# Fitting a Small Helical Binder to a Germin-like Protein

The target was the Cupin type-1 domain of Germin-like protein 3-1 from *Oryza sativa* subsp. *japonica*.

Target sequence: SALSRATNPAATLYGFNATLTSPAASLPGANAQGLAMARIDLAPGGMAPPHSHPRASEAALVLSGSVLVGFADTSYRLYTQLLRAGEAFVFPRAMVHFLYNMDTAAPAVVLSGLNSQSPGAQLVPFSAFRTEPRLPDEVLKKAFKITGQDVQ

Starting binder, a 68-residue minibinder: MEPLSEEAVELFVDLLYEIIPKEKIERAARSKGLTPEQFREFLKFYVRDIEDGNPDFEEALRRWKEKQ

All structures here are models, and every verdict on binding comes from a computed judgment of the interface, not from a measurement.

## F57Y

The first variant carried a single mutation, F57Y, in the binder's helix 4. It ranked about the same as the starting design, which therefore stayed the running best. F57 had packed on the target's S22 and P23, while Y57 kept only P23. Elsewhere, the binder's I19 picked up a contact with the target's S57. Tyrosine keeps the aromatic ring and adds a polar hydroxyl, so a small effect is plausible.

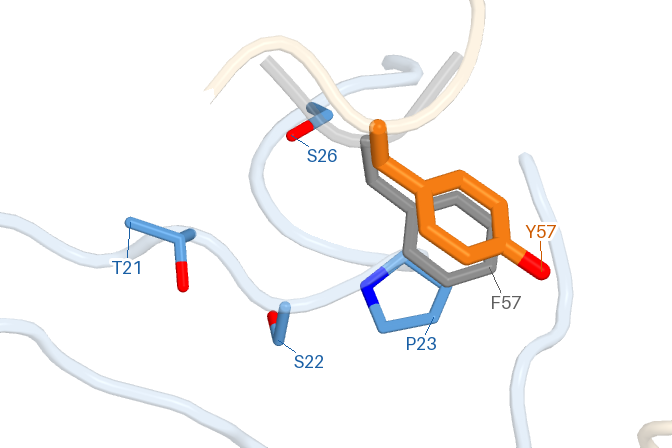
F57Y in close-up, with the old side chain in gray, the new one in orange and the target's T21, S22, P23 and S26 in blue. These views use one predicted model apiece and draw its polar contacts as dashes; the discussion ignores those that don't recur across predictions.

## I19V and F57Y

The next variant combined I19V, at the end of helix 1, with F57Y. It is expected to reduce affinity greatly, and the starting design was kept. I19 had packed on the target's N115 and held it through a backbone hydrogen bond. The model did not place this variant reliably, so its new contacts cannot be read. Because F57Y alone had made little difference on this same background, the loss points to I19V. Valine is smaller than isoleucine and probably fills the site less well.

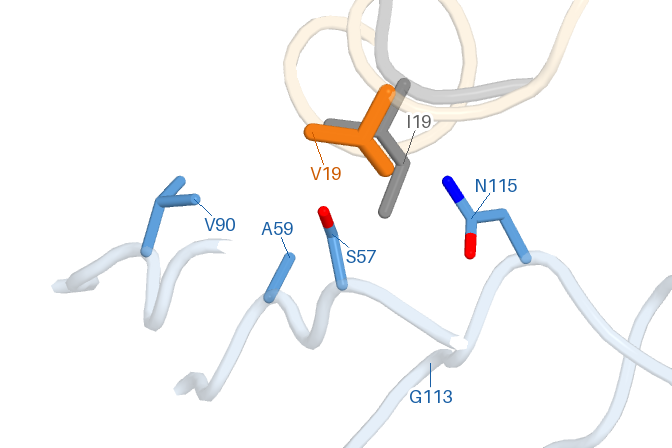
I19V in close-up, near the target's S57, A59, V90, G113 and N115.

## E51Q and P55I

This variant paired E51Q, in helix 3, with P55I, in the loop that follows. It ranked better than the starting design and became the running best. E51 had only come near the target's R39 and L63; Q51 packed on L63 and its side chain hydrogen-bonded to that residue's backbone. P55 had packed on T21, and I55 reached both T19 and T21. A neutral amide and a larger apolar side chain may both suit these spots, but the two mutations were never separated.

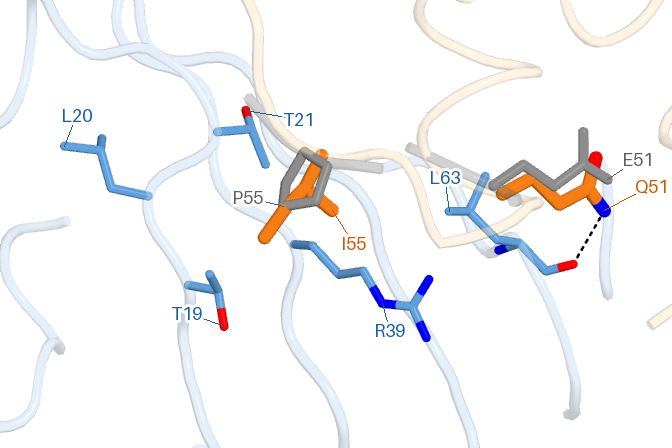
P55I and E51Q in close-up, with the target's T19, L20, T21, R39 and L63.

## F12D and I19M

Two helix 1 mutations came next, F12D and I19M. The variant ranked far worse, so the running best was unchanged. F12 had packed on the target's A59, A60, L61 and L111, and I19 on E58 and A59, with its backbone hydrogen bond to N115. No trustworthy placement came out of the modelling. A charged aspartate among those apolar residues is a likely problem, though I19M may have contributed.

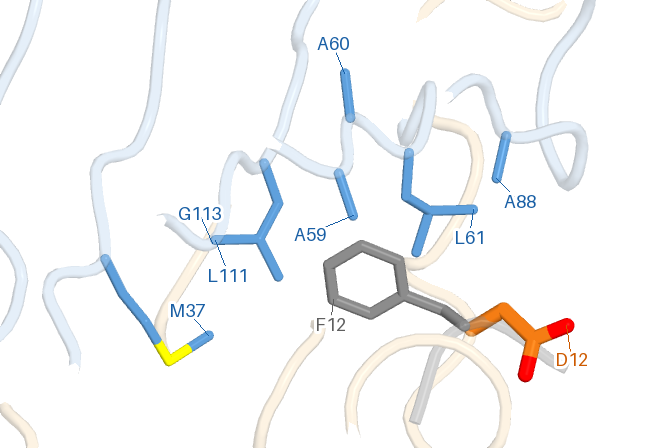
F12D laid onto the earlier design's pose, among the target's M37, A59, A60, L61, A88, L111 and G113.

## L4M and I19W

Here L4M, in the loop near the start of the chain, was joined by I19W. Affinity is expected to fall sharply, and the running best stayed in place. L4 had packed on the target's L61, L63 and A85, while I19 held the contacts just described. Again the new pose was too uncertain to interpret. Tryptophan is much bulkier than isoleucine and may not fit at position 19, but the pair leaves the blame undivided.

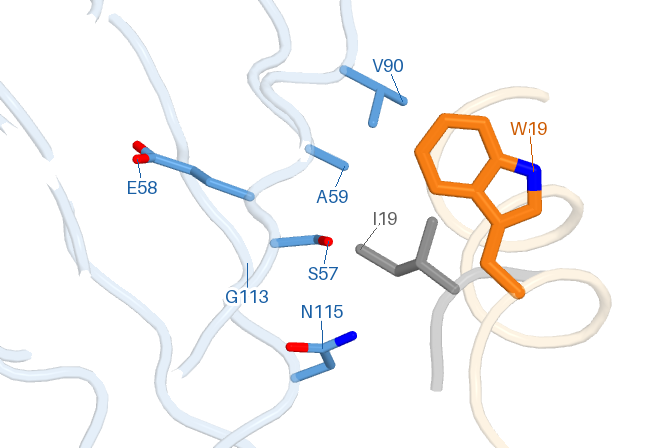
I19W laid onto the earlier design's pose, near the target's S57, E58, A59, V90, G113 and N115.

## K24A

K24A was a lone mutation in helix 2. It ranked far worse and was not carried forward. K24 had packed on the target's G34, and the variant had no dependable pose to show what replaced that contact. Alanine is short and has no polar group, so the site probably lost both reach and polarity.

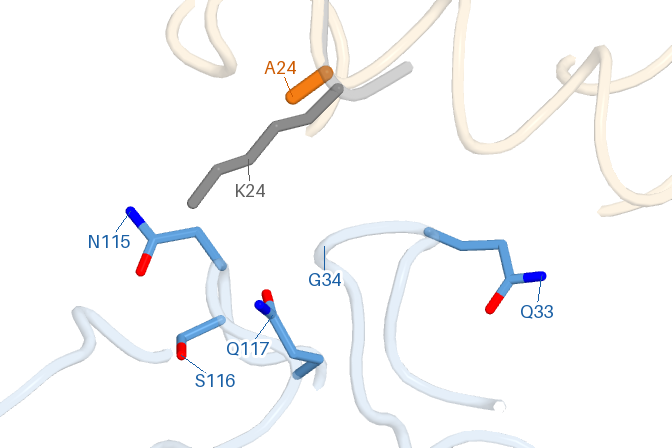
K24A laid onto the earlier design's pose, with the target's Q33, G34, N115, S116 and Q117.

## M1H

M1H changed the first residue of the binder, which lies in a loop. The mutation is expected to reduce affinity by a wide margin, and the running best held. M1 had packed on the target's L63, S64 and V109. The variant's placement was unreliable, but histidine is more polar than methionine and is probably a poorer partner for L63 and V109.

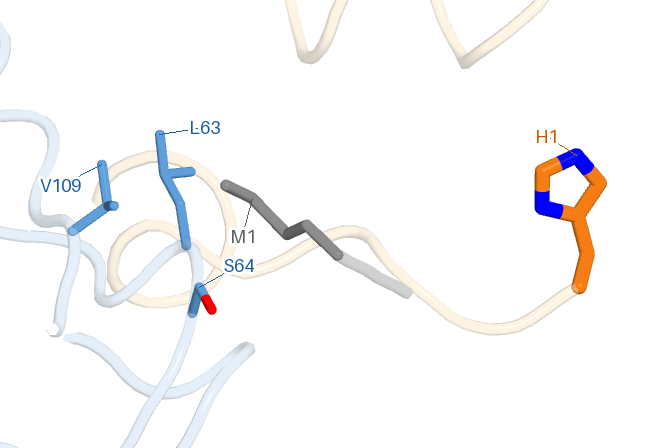
M1H laid onto the earlier design's pose, with the target's L63, S64 and V109.

## I19V and S31F

I19V returned, this time with S31F in helix 2. The variant ranked worse, and the running best was kept. V19 retained the backbone hydrogen bond to the target's N115 but packed on S57 and V90 instead of E58 and A59. S31 had hydrogen-bonded to Q33, whereas F31 merely came near the target's L27. The binder's I50 also let go of T21. Phenylalanine cannot replace serine's polar contact, which may be part of the cost; the share due to each mutation is unknown.

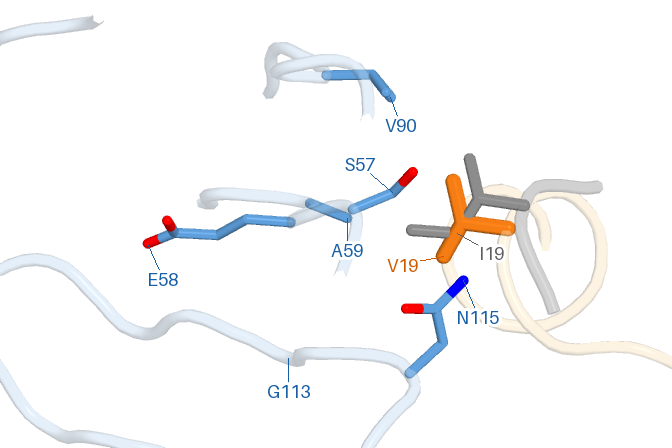
I19V, from the variant that also carried S31F, near the target's S57, E58, A59, V90, G113 and N115.

## I19V and L43F

Next, I19V was combined with L43F in helix 3. This variant ranked far worse and was set aside. V19 kept its backbone hydrogen bond and packed on the target's S57 and N115, losing E58 and A59. L43 had made no steady contact, while F43 packed on L35 and M37. Those additions came with losses: the binder's I50 left T21 and I55 left T19. The larger ring may have disturbed its surroundings, but the contacts do not settle which mutation mattered more.

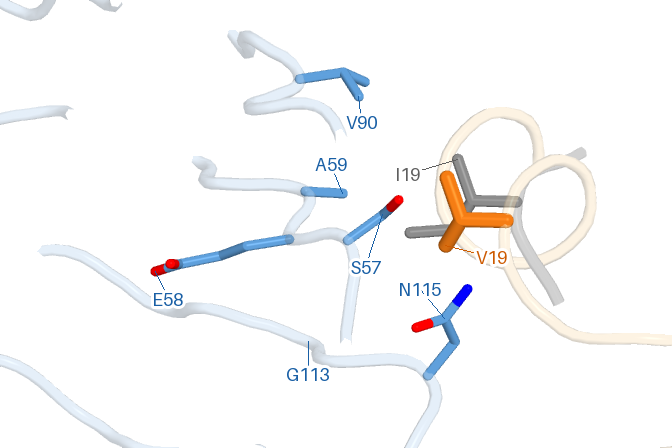
I19V, from the variant that also carried L43F, near the target's S57, E58, A59, V90, G113 and N115.

## F57Y on the E51Q and P55I background

F57Y was then tried alone on the running best. It ranked better and was carried forward. F57 had packed on the target's S22; Y57 packed on S22 and P23, although the binder's I50 lost T21. A ring with a polar edge seems suited to this mixed surface. The same mutation had made little difference on the starting design, so its value appears to depend on its surroundings.

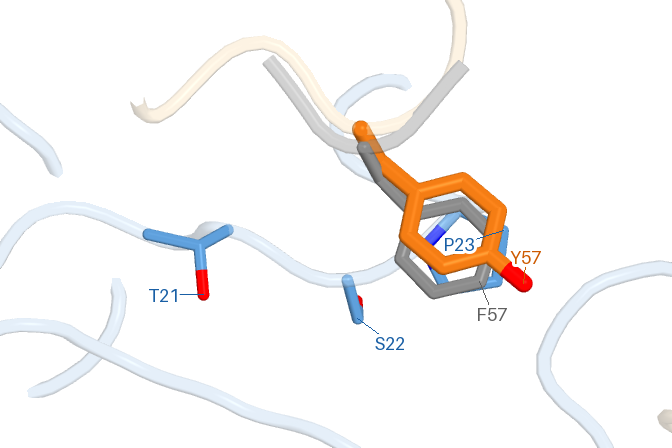
F57Y on the newer background, with the target's T21, S22 and P23.

## L15K

L15K placed a lysine in helix 1. It is expected to reduce affinity severely, leaving the running best as it was. L15 had packed on the target's V90, and K15 touched both A88 and V90. The binder's F12 also gained M37, and I19 gained S57. More contacts did not mean a better rank, perhaps because lysine's charge is poorly placed beside apolar residues.

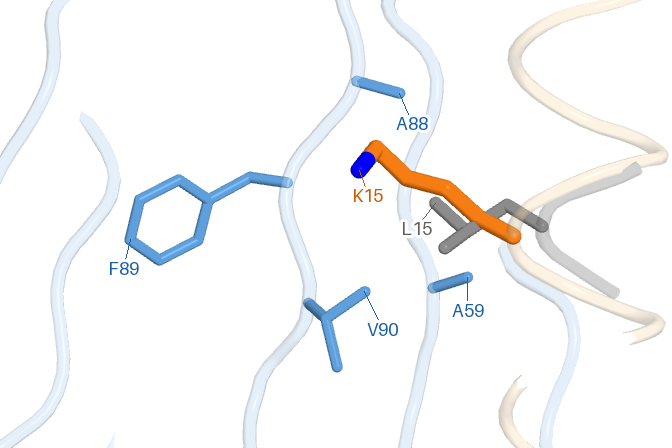
L15K in close-up, with the target's A59, A88, F89 and V90.

## L11A

L11A, also in helix 1, was a single mutation. It is expected to enhance affinity, and it became part of the running best. Neither L11 nor A11 held a steady contact with the target, so any effect was indirect. Elsewhere in the binder, L4 gained the target's G86, F39 gained L35, and the K24 side chain hydrogen-bonded to the backbone of N115. Against that, F12 lost A60 and I19 lost its packing on N115. These shifts do not clearly explain the improvement.

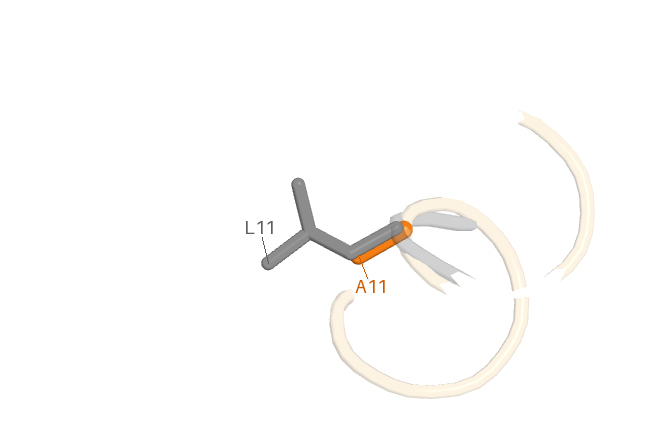
L11A in close-up, with no target residue close enough to be drawn.

## L16V

L16V trimmed another helix 1 side chain. The variant ranked far worse, and the running best did not change. L16 had packed on the target's G113; V16 made no steady contact, and the binder's L4 lost G86. Valine is smaller, and probably fell short of a surface that leucine could reach.

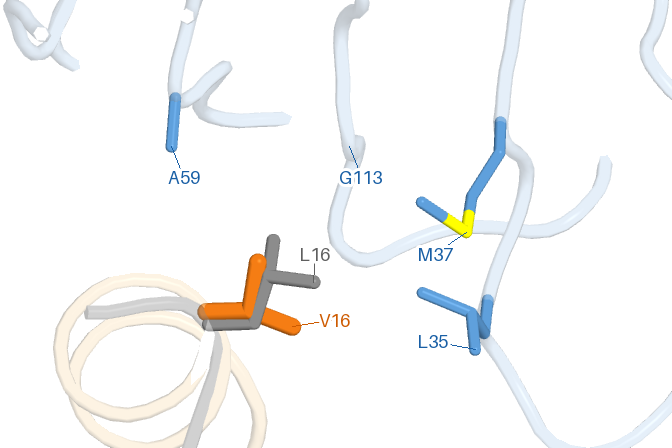
L16V in close-up, with the target's L35, M37, A59 and G113.

## A8K and G53P

This variant joined A8K, in helix 1, to G53P, in the loop after helix 3. A large drop in affinity is expected, so neither mutation was kept. K8 still packed on the target's G86, as A8 had, and position 53 stayed only near R39. The losses lay nearby: I50 no longer packed on R39, Q51 lost its hydrogen bond to the backbone of L63, and I55 lost T19. Proline's rigidity may have disturbed that region, but the effect of A8K cannot be separated.

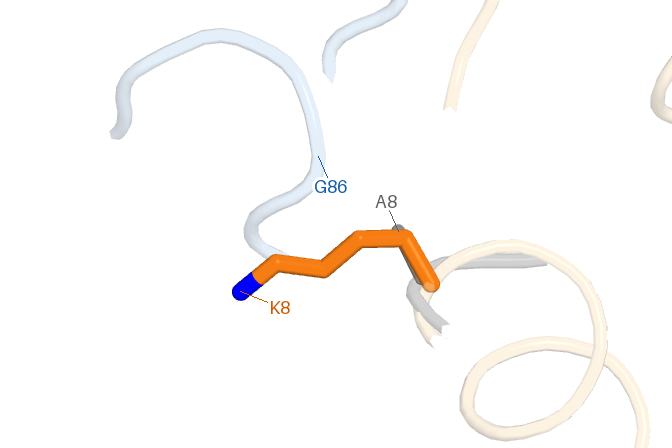
A8K in close-up, with the target's G86.

## E10K and K24N

E10K, in helix 1, and K24N, in helix 2, were introduced together. The variant ranked better and became the running best. Position 10 made no steady contact before or after. K24 had packed on the target's G34 and hydrogen-bonded to the backbone of N115; N24 still packed on G34, and its side chain now hydrogen-bonded to that residue's backbone. A short polar side chain appears to suit this spot, though E10K may have helped in a way the contacts do not show.

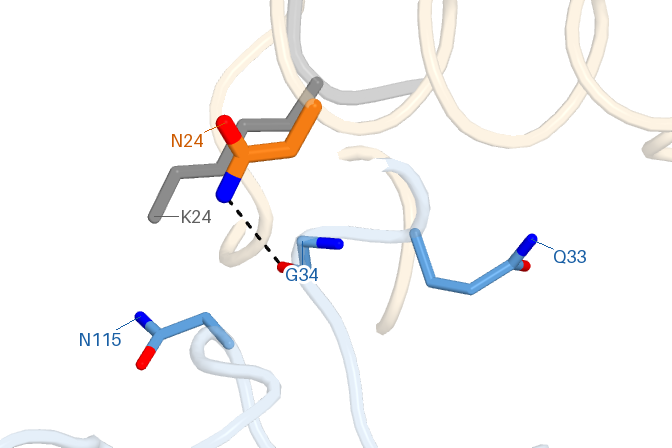
K24N in close-up, with the target's Q33, G34 and N115.

## I19A and K32A

I19A was paired with K32A in helix 2. The pair ranked far worse and was not carried forward. I19 had packed on the target's A59 and made its backbone hydrogen bond to N115; A19 was left merely near N115. K32 had only come close to Q33, and A32 made no steady contact. The binder's A28 also lost Q33. Alanine is probably too small for position 19, although K32A was not tested apart from it.

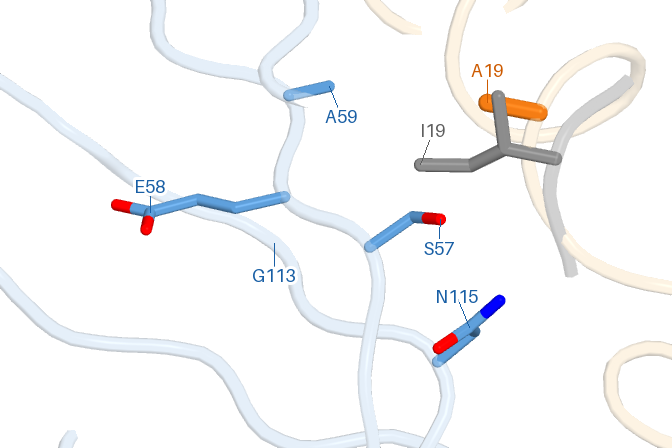
I19A in close-up, with the target's S57, E58, A59, G113 and N115.

## M1L and L4F

The last variant changed two neighbors in the opening loop, M1L and L4F. It is expected to reduce affinity greatly, so the running best stood. L1 lost M1's contacts with the target's L63, S64 and V109. F4 kept L61, A85 and G86 and added L63. That gain did not make up for the rest, and the larger ring may have displaced residue 1, but the two mutations cannot be judged separately.

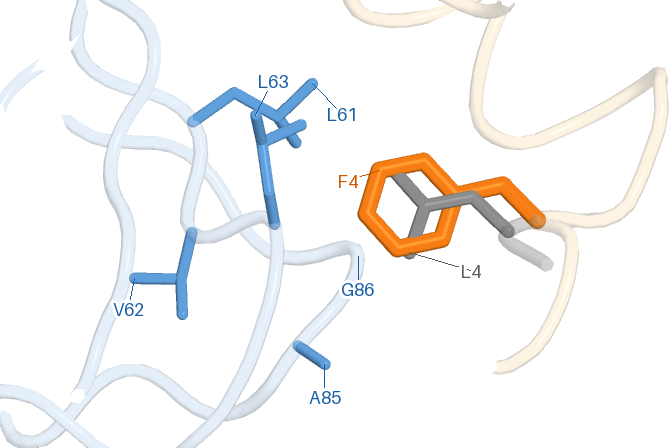
L4F in close-up, with the target's L61, V62, L63, A85 and G86.

## The final design

The overall best was the variant that added E10K and K24N. It carried six mutations, E10K, L11A, K24N, E51Q, P55I and F57Y, and ranked far better than the starting design.

Final binder: MEPLSEEAVKAFVDLLYEIIPKENIERAARSKGLTPEQFREFLKFYVRDIQDGNIDYEEALRRWKEKQ

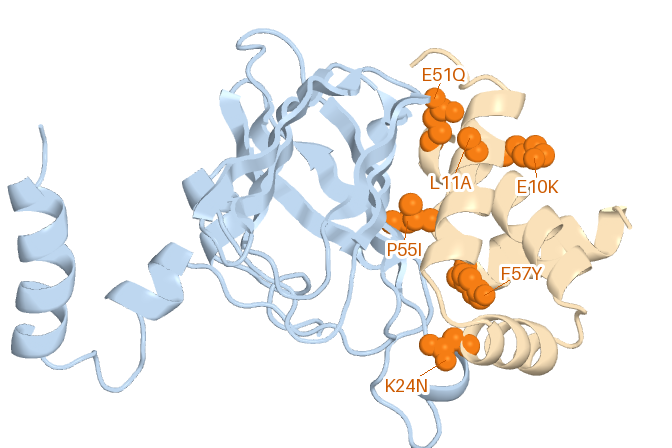
The whole final complex, with the target in pale blue, the binder in pale orange and the side chains that differ from the start shown as orange spheres.

## What this target wants from a binder

The predictions favor an apolar face on helix 1 and the loop before it. Binder residues M1, L4, F12, L15 and L16 meet a target surface built largely from A59, L61, L63, A85, G86, V90, V109, L111 and G113. Leucine is favored at 15 and 16, where a lysine and a valine each ranked far worse alone. Methionine is favored at 1. Keeping L4 and F12 is also the safer choice, though their replacements were tested only alongside other mutations.

Position 19 favors isoleucine, which packs on A59 while its backbone bonds to N115. Valine, methionine, tryptophan and alanine all appeared in variants that ranked worse or far worse, always with a partner mutation; the clearest evidence is against valine.

The edges of the site favor polar groups that can still pack. Asparagine at 24 met the backbone of G34, glutamine at 51 met the backbone of L63, and serine at 31 met Q33. Alanine at 24 is best avoided. Isoleucine at 55 suits T19 and T21, although its benefit was never separated from that of Q51. Tyrosine at 57 suits the patch around T21, S22, P23 and Q33, at least once Q51 and I55 are in place.

Two cautions remain. Added contacts did not guarantee a better rank, as L15K and L43F with I19V showed. And a residue that never touches the target can still matter: L11A helped for reasons the contacts leave open.